The starting design is a nanobody that rests all three CDR loops on the JmjC domain of the human lysine demethylase PHF2. Every structure and every effect on binding described here is computed, not measured.

Target: FSDTRMSSFVEPPDIVKKLSWVENYWPDDALLAKPKVTKYCLICVKDSYTDFHIDSGGASAWYHVLKGEKTFYLIRPASANISLYERWRSASNHSEMFFADQVDKCYKCIVKQGQTLFIPSGWIYATLTPVDCLAFAGHFLHSLSVEMQMRAYEVER

Starting binder: EVQLVESGGGLVQPGGSLRLSCAASGFTFRYAFMSWVRQAPGKGLEWIGRIIFDGYTSYNPSLESLVTISRDNSKNTLYLQMNSLRAEDTATYYCARPRYYSLSGNVGALAYWGQGTTVTVSS

Modelled complex:
């Protein structure tokens, strides 16, 4: 999903911009083009449901609700939970099974108008749209070791 | 084996209220998405509403002001509270569960059904 038309109006939260490895630390002299930013506008109708998933590529996510609200069901990415998730997701009948039944703790977070949720890398989550919702969202990569290397490079310039 | 058993039907006067129950067994009720559906004599199935595991409810807009769906996970029981009943609410009322964890779909998505309980609204 390209957000080229939306990118000039939609800025990720400041902390996402600071933590995004690609957004903040792509070298000026790189011969390769900067990877596209994964930010987008979500228009969700009431009763939309997205089943449990992990954002691909180890990405973290942010969601900012402009109107309406969005409910998140979140499961910590402990190694046992990740193993259960992989087994569940690979089963051909996974949609007949509710993943949170297999884990000890599933958190519920309601994100209302004006609020932002950050979902760290690896968290397993499902979403529900209880009223029509307009939101902005994005994905970003961060690594402490890569971030520290990029900071050192910036200081030396 | 999935079993759904409705109860609480009967005769009620117009303007009255009634609470139906659905006892569930043979599956993990706590996480189930559950629906109520009714069928008036000689008519098709009409979806009333659904409730998901955390208590979030969705209703048929035409019935939203008249009905409330709730659940008690400690008793494995689904409830339908009906208020201000009218003669047109005379029907057999069923509880049902879909096969898949999805909010898409209506009556056609429901795979497991109870036998129903009959409500008659009459003077």

Numbering runs sequentially along each chain, not by an antibody scheme, and residues are the binder's unless marked as the target's. In CDR1, Y31 lies against target F98, A100 and D101. In CDR2, F53 meets target Y73 and F98, D54 pairs with target K108, and Y56 and S58 hydrogen-bond to target D47. CDR3 follows target S95 to F98.

## Variant 1

Do T to R at position 28, F to M at 33, F to W at 53 and Y to N at 56 strengthen binding?

Prediction: No, binding gets far weaker. The nanobody shifts pose, with W53 lying against target R87 and W88 instead of Y73 and F98. Contacts made by F33 with target Y49, and by Y56 with target D47, L128 and P130, disappear. The original aromatic set probably fits this surface better.

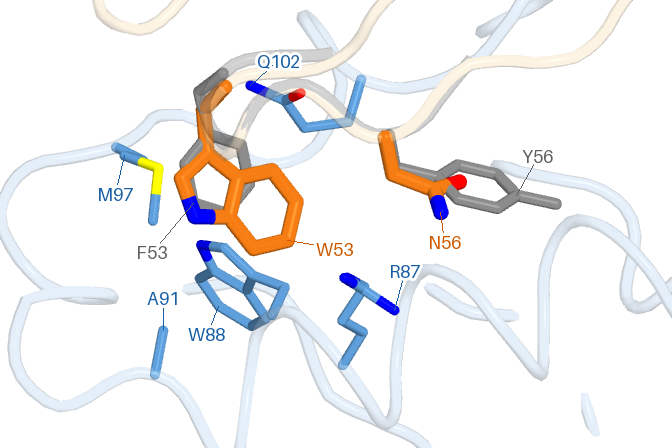
F to W at 53 and Y to N at 56, old binder overlaid on the new pose, with old side chains gray, new ones orange and target residues, including R87 and W88, blue. These views use one predicted model apiece and draw its polar contacts as dashes; the text follows the consensus of the predictions, so the two can differ.

## Variant 2

Should a variant with R to S at position 30, Y to G at 101, G to D at 108 and A to D at 111 bind worse than the start?

Prediction: Yes, far worse, and no reliable pose emerges. Of the replaced residues, only Y101 has substantial contacts, along target S95 to F98. Losing its ring is a plausible cause, though the added negative charge may also matter.

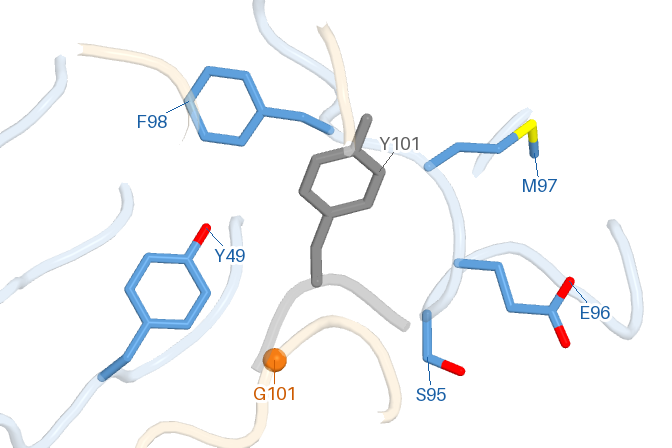
Y to G at 101, with target Y49 and S95 to F98.

## Variant 3

What do R to K at position 99 and Y to R at 101 do to the interaction?

Prediction: They loosen it greatly. K99 still touches target E96, while R101 gains a salt bridge to target D51. The backbone-to-backbone bond from position 101 to target S95 goes, and Y100 leaves target E96, but these mixed changes do not explain so large a drop.

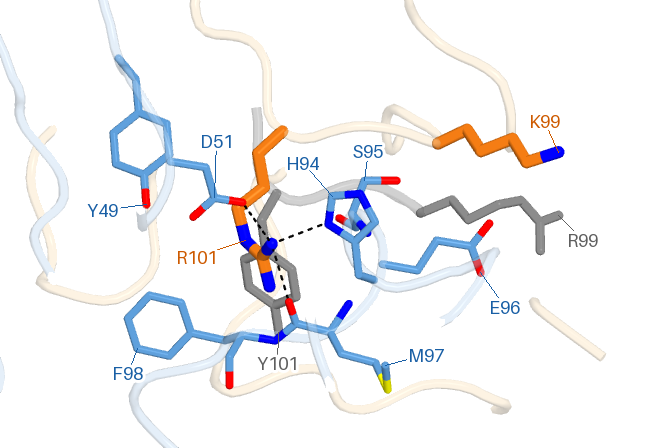
Y to R at 101 and R to K at 99, with target D51, S95, E96 and F98.

## Variant 4

If T to H at position 28, R to T at 30, Y to I at 31 and F to D at 53 were the only changes, would binding remain the same?

Prediction: No, it would decrease sharply. In an altered pose, D53 pairs with target K108 and I31 lies by target Y73 and C106. Neither position touches target F98 any longer, suggesting that a new salt bridge cannot replace the aromatic packing.

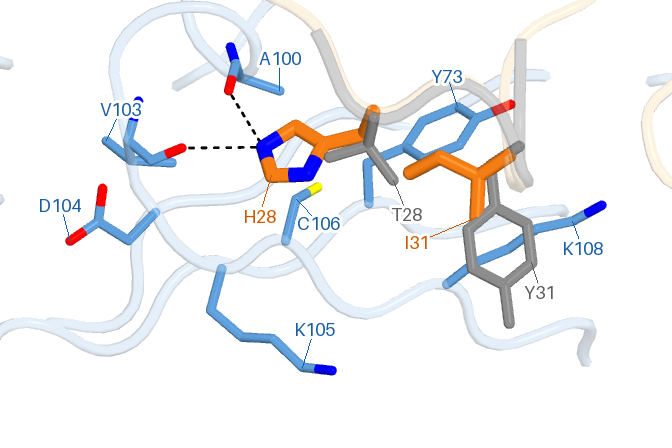
T to H at 28 and Y to I at 31, old binder overlaid on the new pose, with target Y73, A100, C106 and K108.

## Variant 5

Do S to T at position 102, G to P at 105 and N to D at 106 strengthen binding?

Prediction: No, binding gets weaker, and the start remains the best design so far. None of these positions steadily touches the target, before or after. Y56 loses a hydrogen bond to the backbone of target P130, so the effect may be indirect.

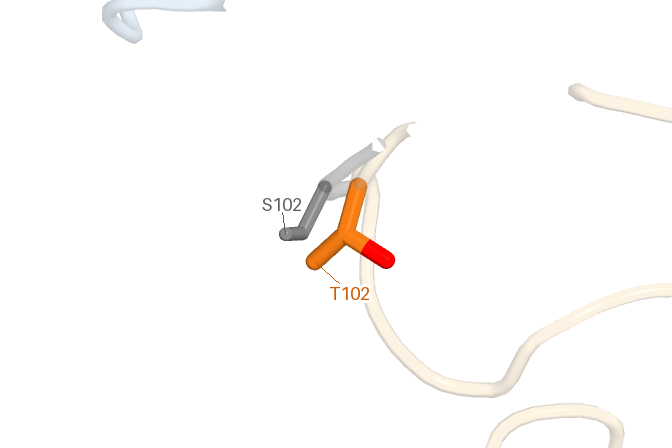
S to T at 102, with no target residue near enough to draw.

## Variant 6

Should a variant with T to S at position 28, Y to W at 31, R to K at 99 and S to T at 102 bind worse than the best design so far?

Prediction: No, it should bind better, and all four mutations are carried forward. S28 hydrogen-bonds to target D101, which threonine only leans on, and K99 adds a salt bridge to target E96. W31 covers the same patch as tyrosine, target F98, A100 and D101, with a larger ring system. Any of these could contribute.

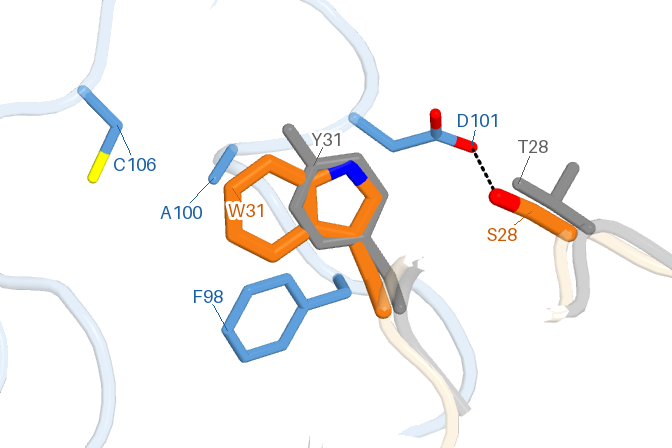
Y to W at 31 and T to S at 28, with target F98, A100, D101 and C106.

## Variant 7

How do D to Q at position 54, S to K at 58 and Y to L at 101 affect the interaction?

Prediction: They loosen it severely, leaving the pose uncertain. Neutral glutamine cannot keep the salt bridge to target K108, lysine is much longer than the serine that bonds to target D47, and leucine offers no ring to target F98. The blame may be shared.

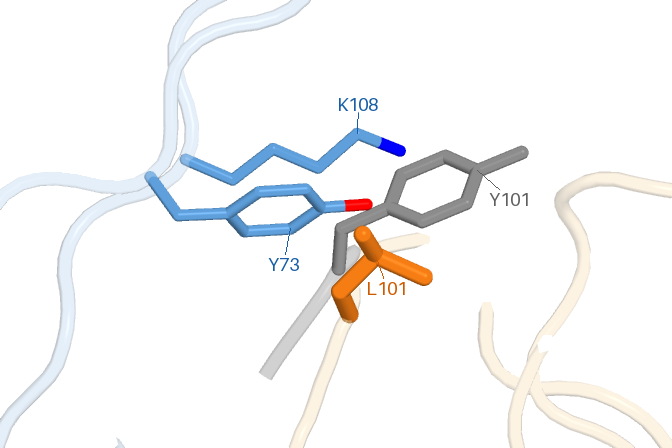
Y to L at 101, old binder overlaid on the new pose, with target Y73 and K108.

## Variant 8

If Y to R at position 101 and G to P at 105 were the only differences from the best design so far, would binding remain the same?

Prediction: No, it would increase, and both mutations are kept. R101 gives up tyrosine's contacts with target S95 to M97, stays against target F98 and forms a salt bridge with target D51. P105 makes no lasting contact. Meanwhile W31 reaches target F52 and C106, and S28 gains a backbone bond to target E96, which K99 releases.

K99 and R101 also occur together in variant 3, so their value appears to depend on the accompanying residues, here S28, W31, T102 and P105.

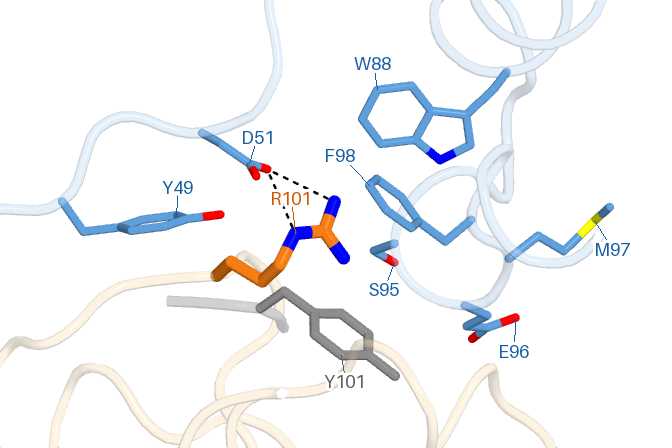
Y to R at 101, with target Y49, D51 and S95 to F98.

## Variant 9

Do S to T at position 28, W to Y at 31 and R to G at 101 strengthen binding?

Prediction: No, binding gets much weaker, with no dependable placement on the target. Glycine cannot bridge to target D51, and tyrosine probably covers less of the patch that W31 fills.

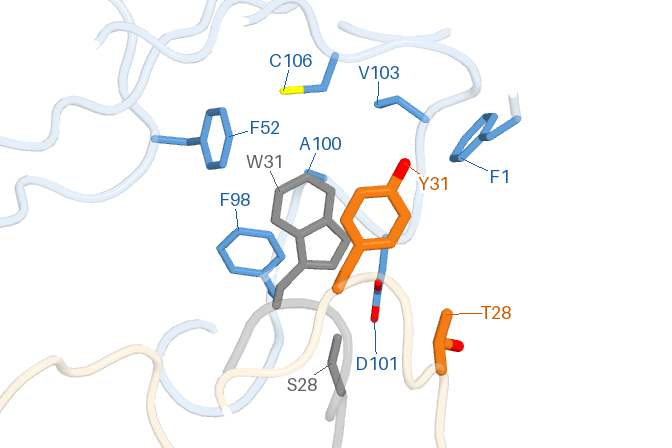
W to Y at 31 and S to T at 28, with target F52, F98, D101 and C106.

## Variant 10

Should a variant with S to T at position 28, W to Y at 31, S to G at 58 and R to F at 101 bind worse than the best design so far?

Prediction: Yes, far worse. F101 lies along target E96 to F98 but has no charge for target D51. Y31 misses target F52 and C106, T28 lacks the backbone bond to target E96, and G58 releases target D47. A ring at 101 apparently cannot offset these losses.

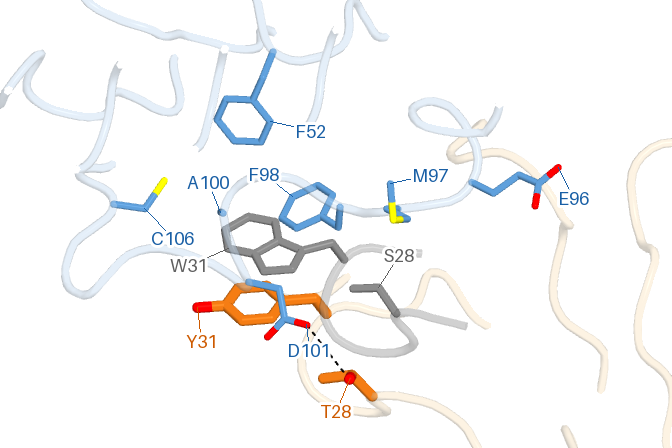
W to Y at 31 and S to T at 28, with target F52, E96, D101 and C106.

## Variant 11

What do S to V at position 28, K to L at 99 and Y to H at 100 do to the interaction?

Prediction: They loosen it. V28 has no hydroxyl to offer target D101 and also loses the backbone bond to target E96. H100 gains a hydrogen bond to target S95, but W31 and F53 leave target F52, and R50 loses its salt bridge to target D47. The losses seem to outweigh the gains.

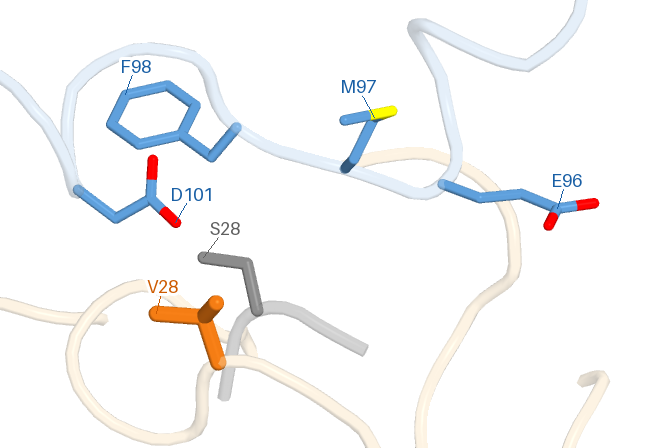
S to V at 28, with target E96, M97, F98 and D101.

## Variant 12

If S to G at position 58, V to P at 107 and A to V at 109 were the only changes, would binding remain the same?

Prediction: No, it would increase slightly, and all three are carried forward. G58 loses the hydrogen bond to target D47, while positions 107 and 109 have no steady contact either way. The contacts do not explain the gain.

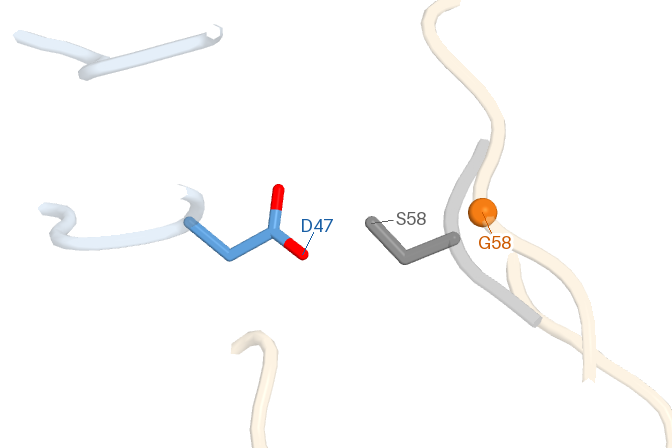
S to G at 58, with target D47.

## Variant 13

Do G to R at position 26, F to V at 33 and Y to M at 56 strengthen binding?

Prediction: No, binding gets far weaker, and the pose is unresolved. The mutations remove the rings resting on target Y49, L128 and P130, plus the hydroxyl bonded to target D47. Variant 1 also loses these rings, which suggests they matter, though neither variant isolates them.

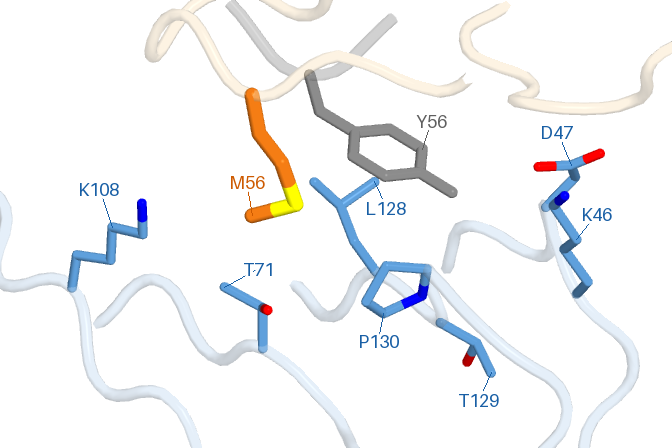
Y to M at 56, with target D47, L128 and P130.

## Variant 14

Should a variant with S to T at position 28, W to Y at 31, R to G at 101 and V to A at 109 bind worse than the best design so far?

Prediction: Yes, far worse. G101 loses the bridge to target D51 and only grazes the surface, while Y31 falls short of target F52 and C106. R30 also comes near target R157, where like charges may repel.

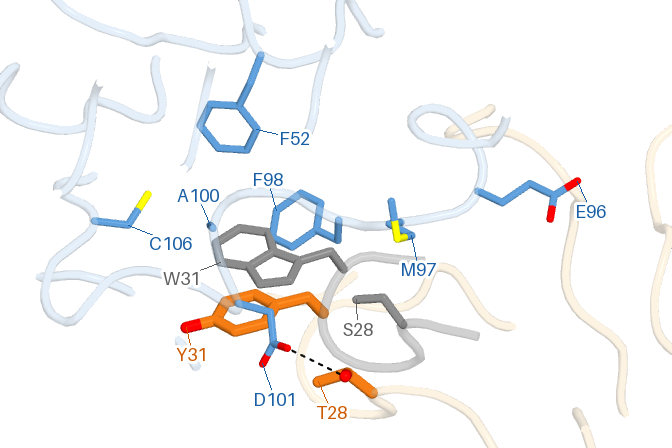
W to Y at 31 and S to T at 28, with target F52, F98, D101 and C106.

## What this target wants

The best design overall is variant 12, predicted to bind far better than the start, with a confidently modelled interface.

Final binder: EVQLVESGGGLVQPGGSLRLSCAASGFSFRWAFMSWVRQAPGKGLEWIGRIIFDGYTGYNPSLESLVTISRDNSKNTLYLQMNSLRAEDTATYYCARPKYRTLSPNPGVLAYWGQGTTVTVSS

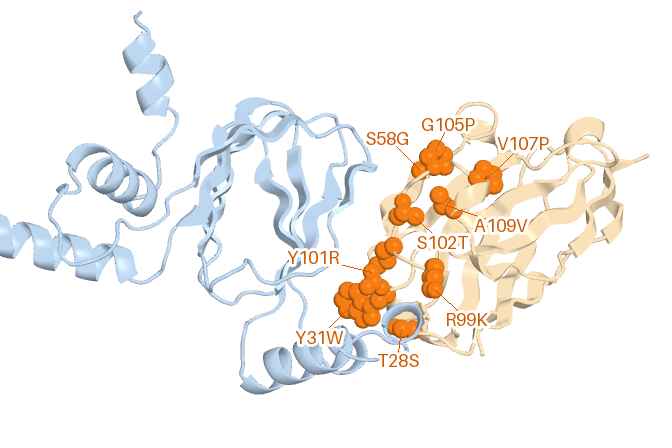
The final complex, target pale blue and binder pale orange, with side chains that differ from the start as orange spheres.

The predictions favor aromatic packing flanked by polar partners for the target's charges. The packing comes from a large ring at 31 against target F52, F98 and C106, with F33 on target Y49, F53 on target Y49, F52 and Y73, and Y56 on target L128 and P130. Around these, they favor a small hydroxyl at 28 for target D101, an acid at 54 for target K108, and R50 and Y56 for target D47. Arginine at 101 suits target D51, but is favored only in designs that also carry S28, W31, T102 and P105.

The predictions argue against stripping those rings, placing glycine at 101 or making 28 nonpolar, whereas the hydrogen bond from 58 appears dispensable. Because every variant combines mutations, each single-position preference remains an inference.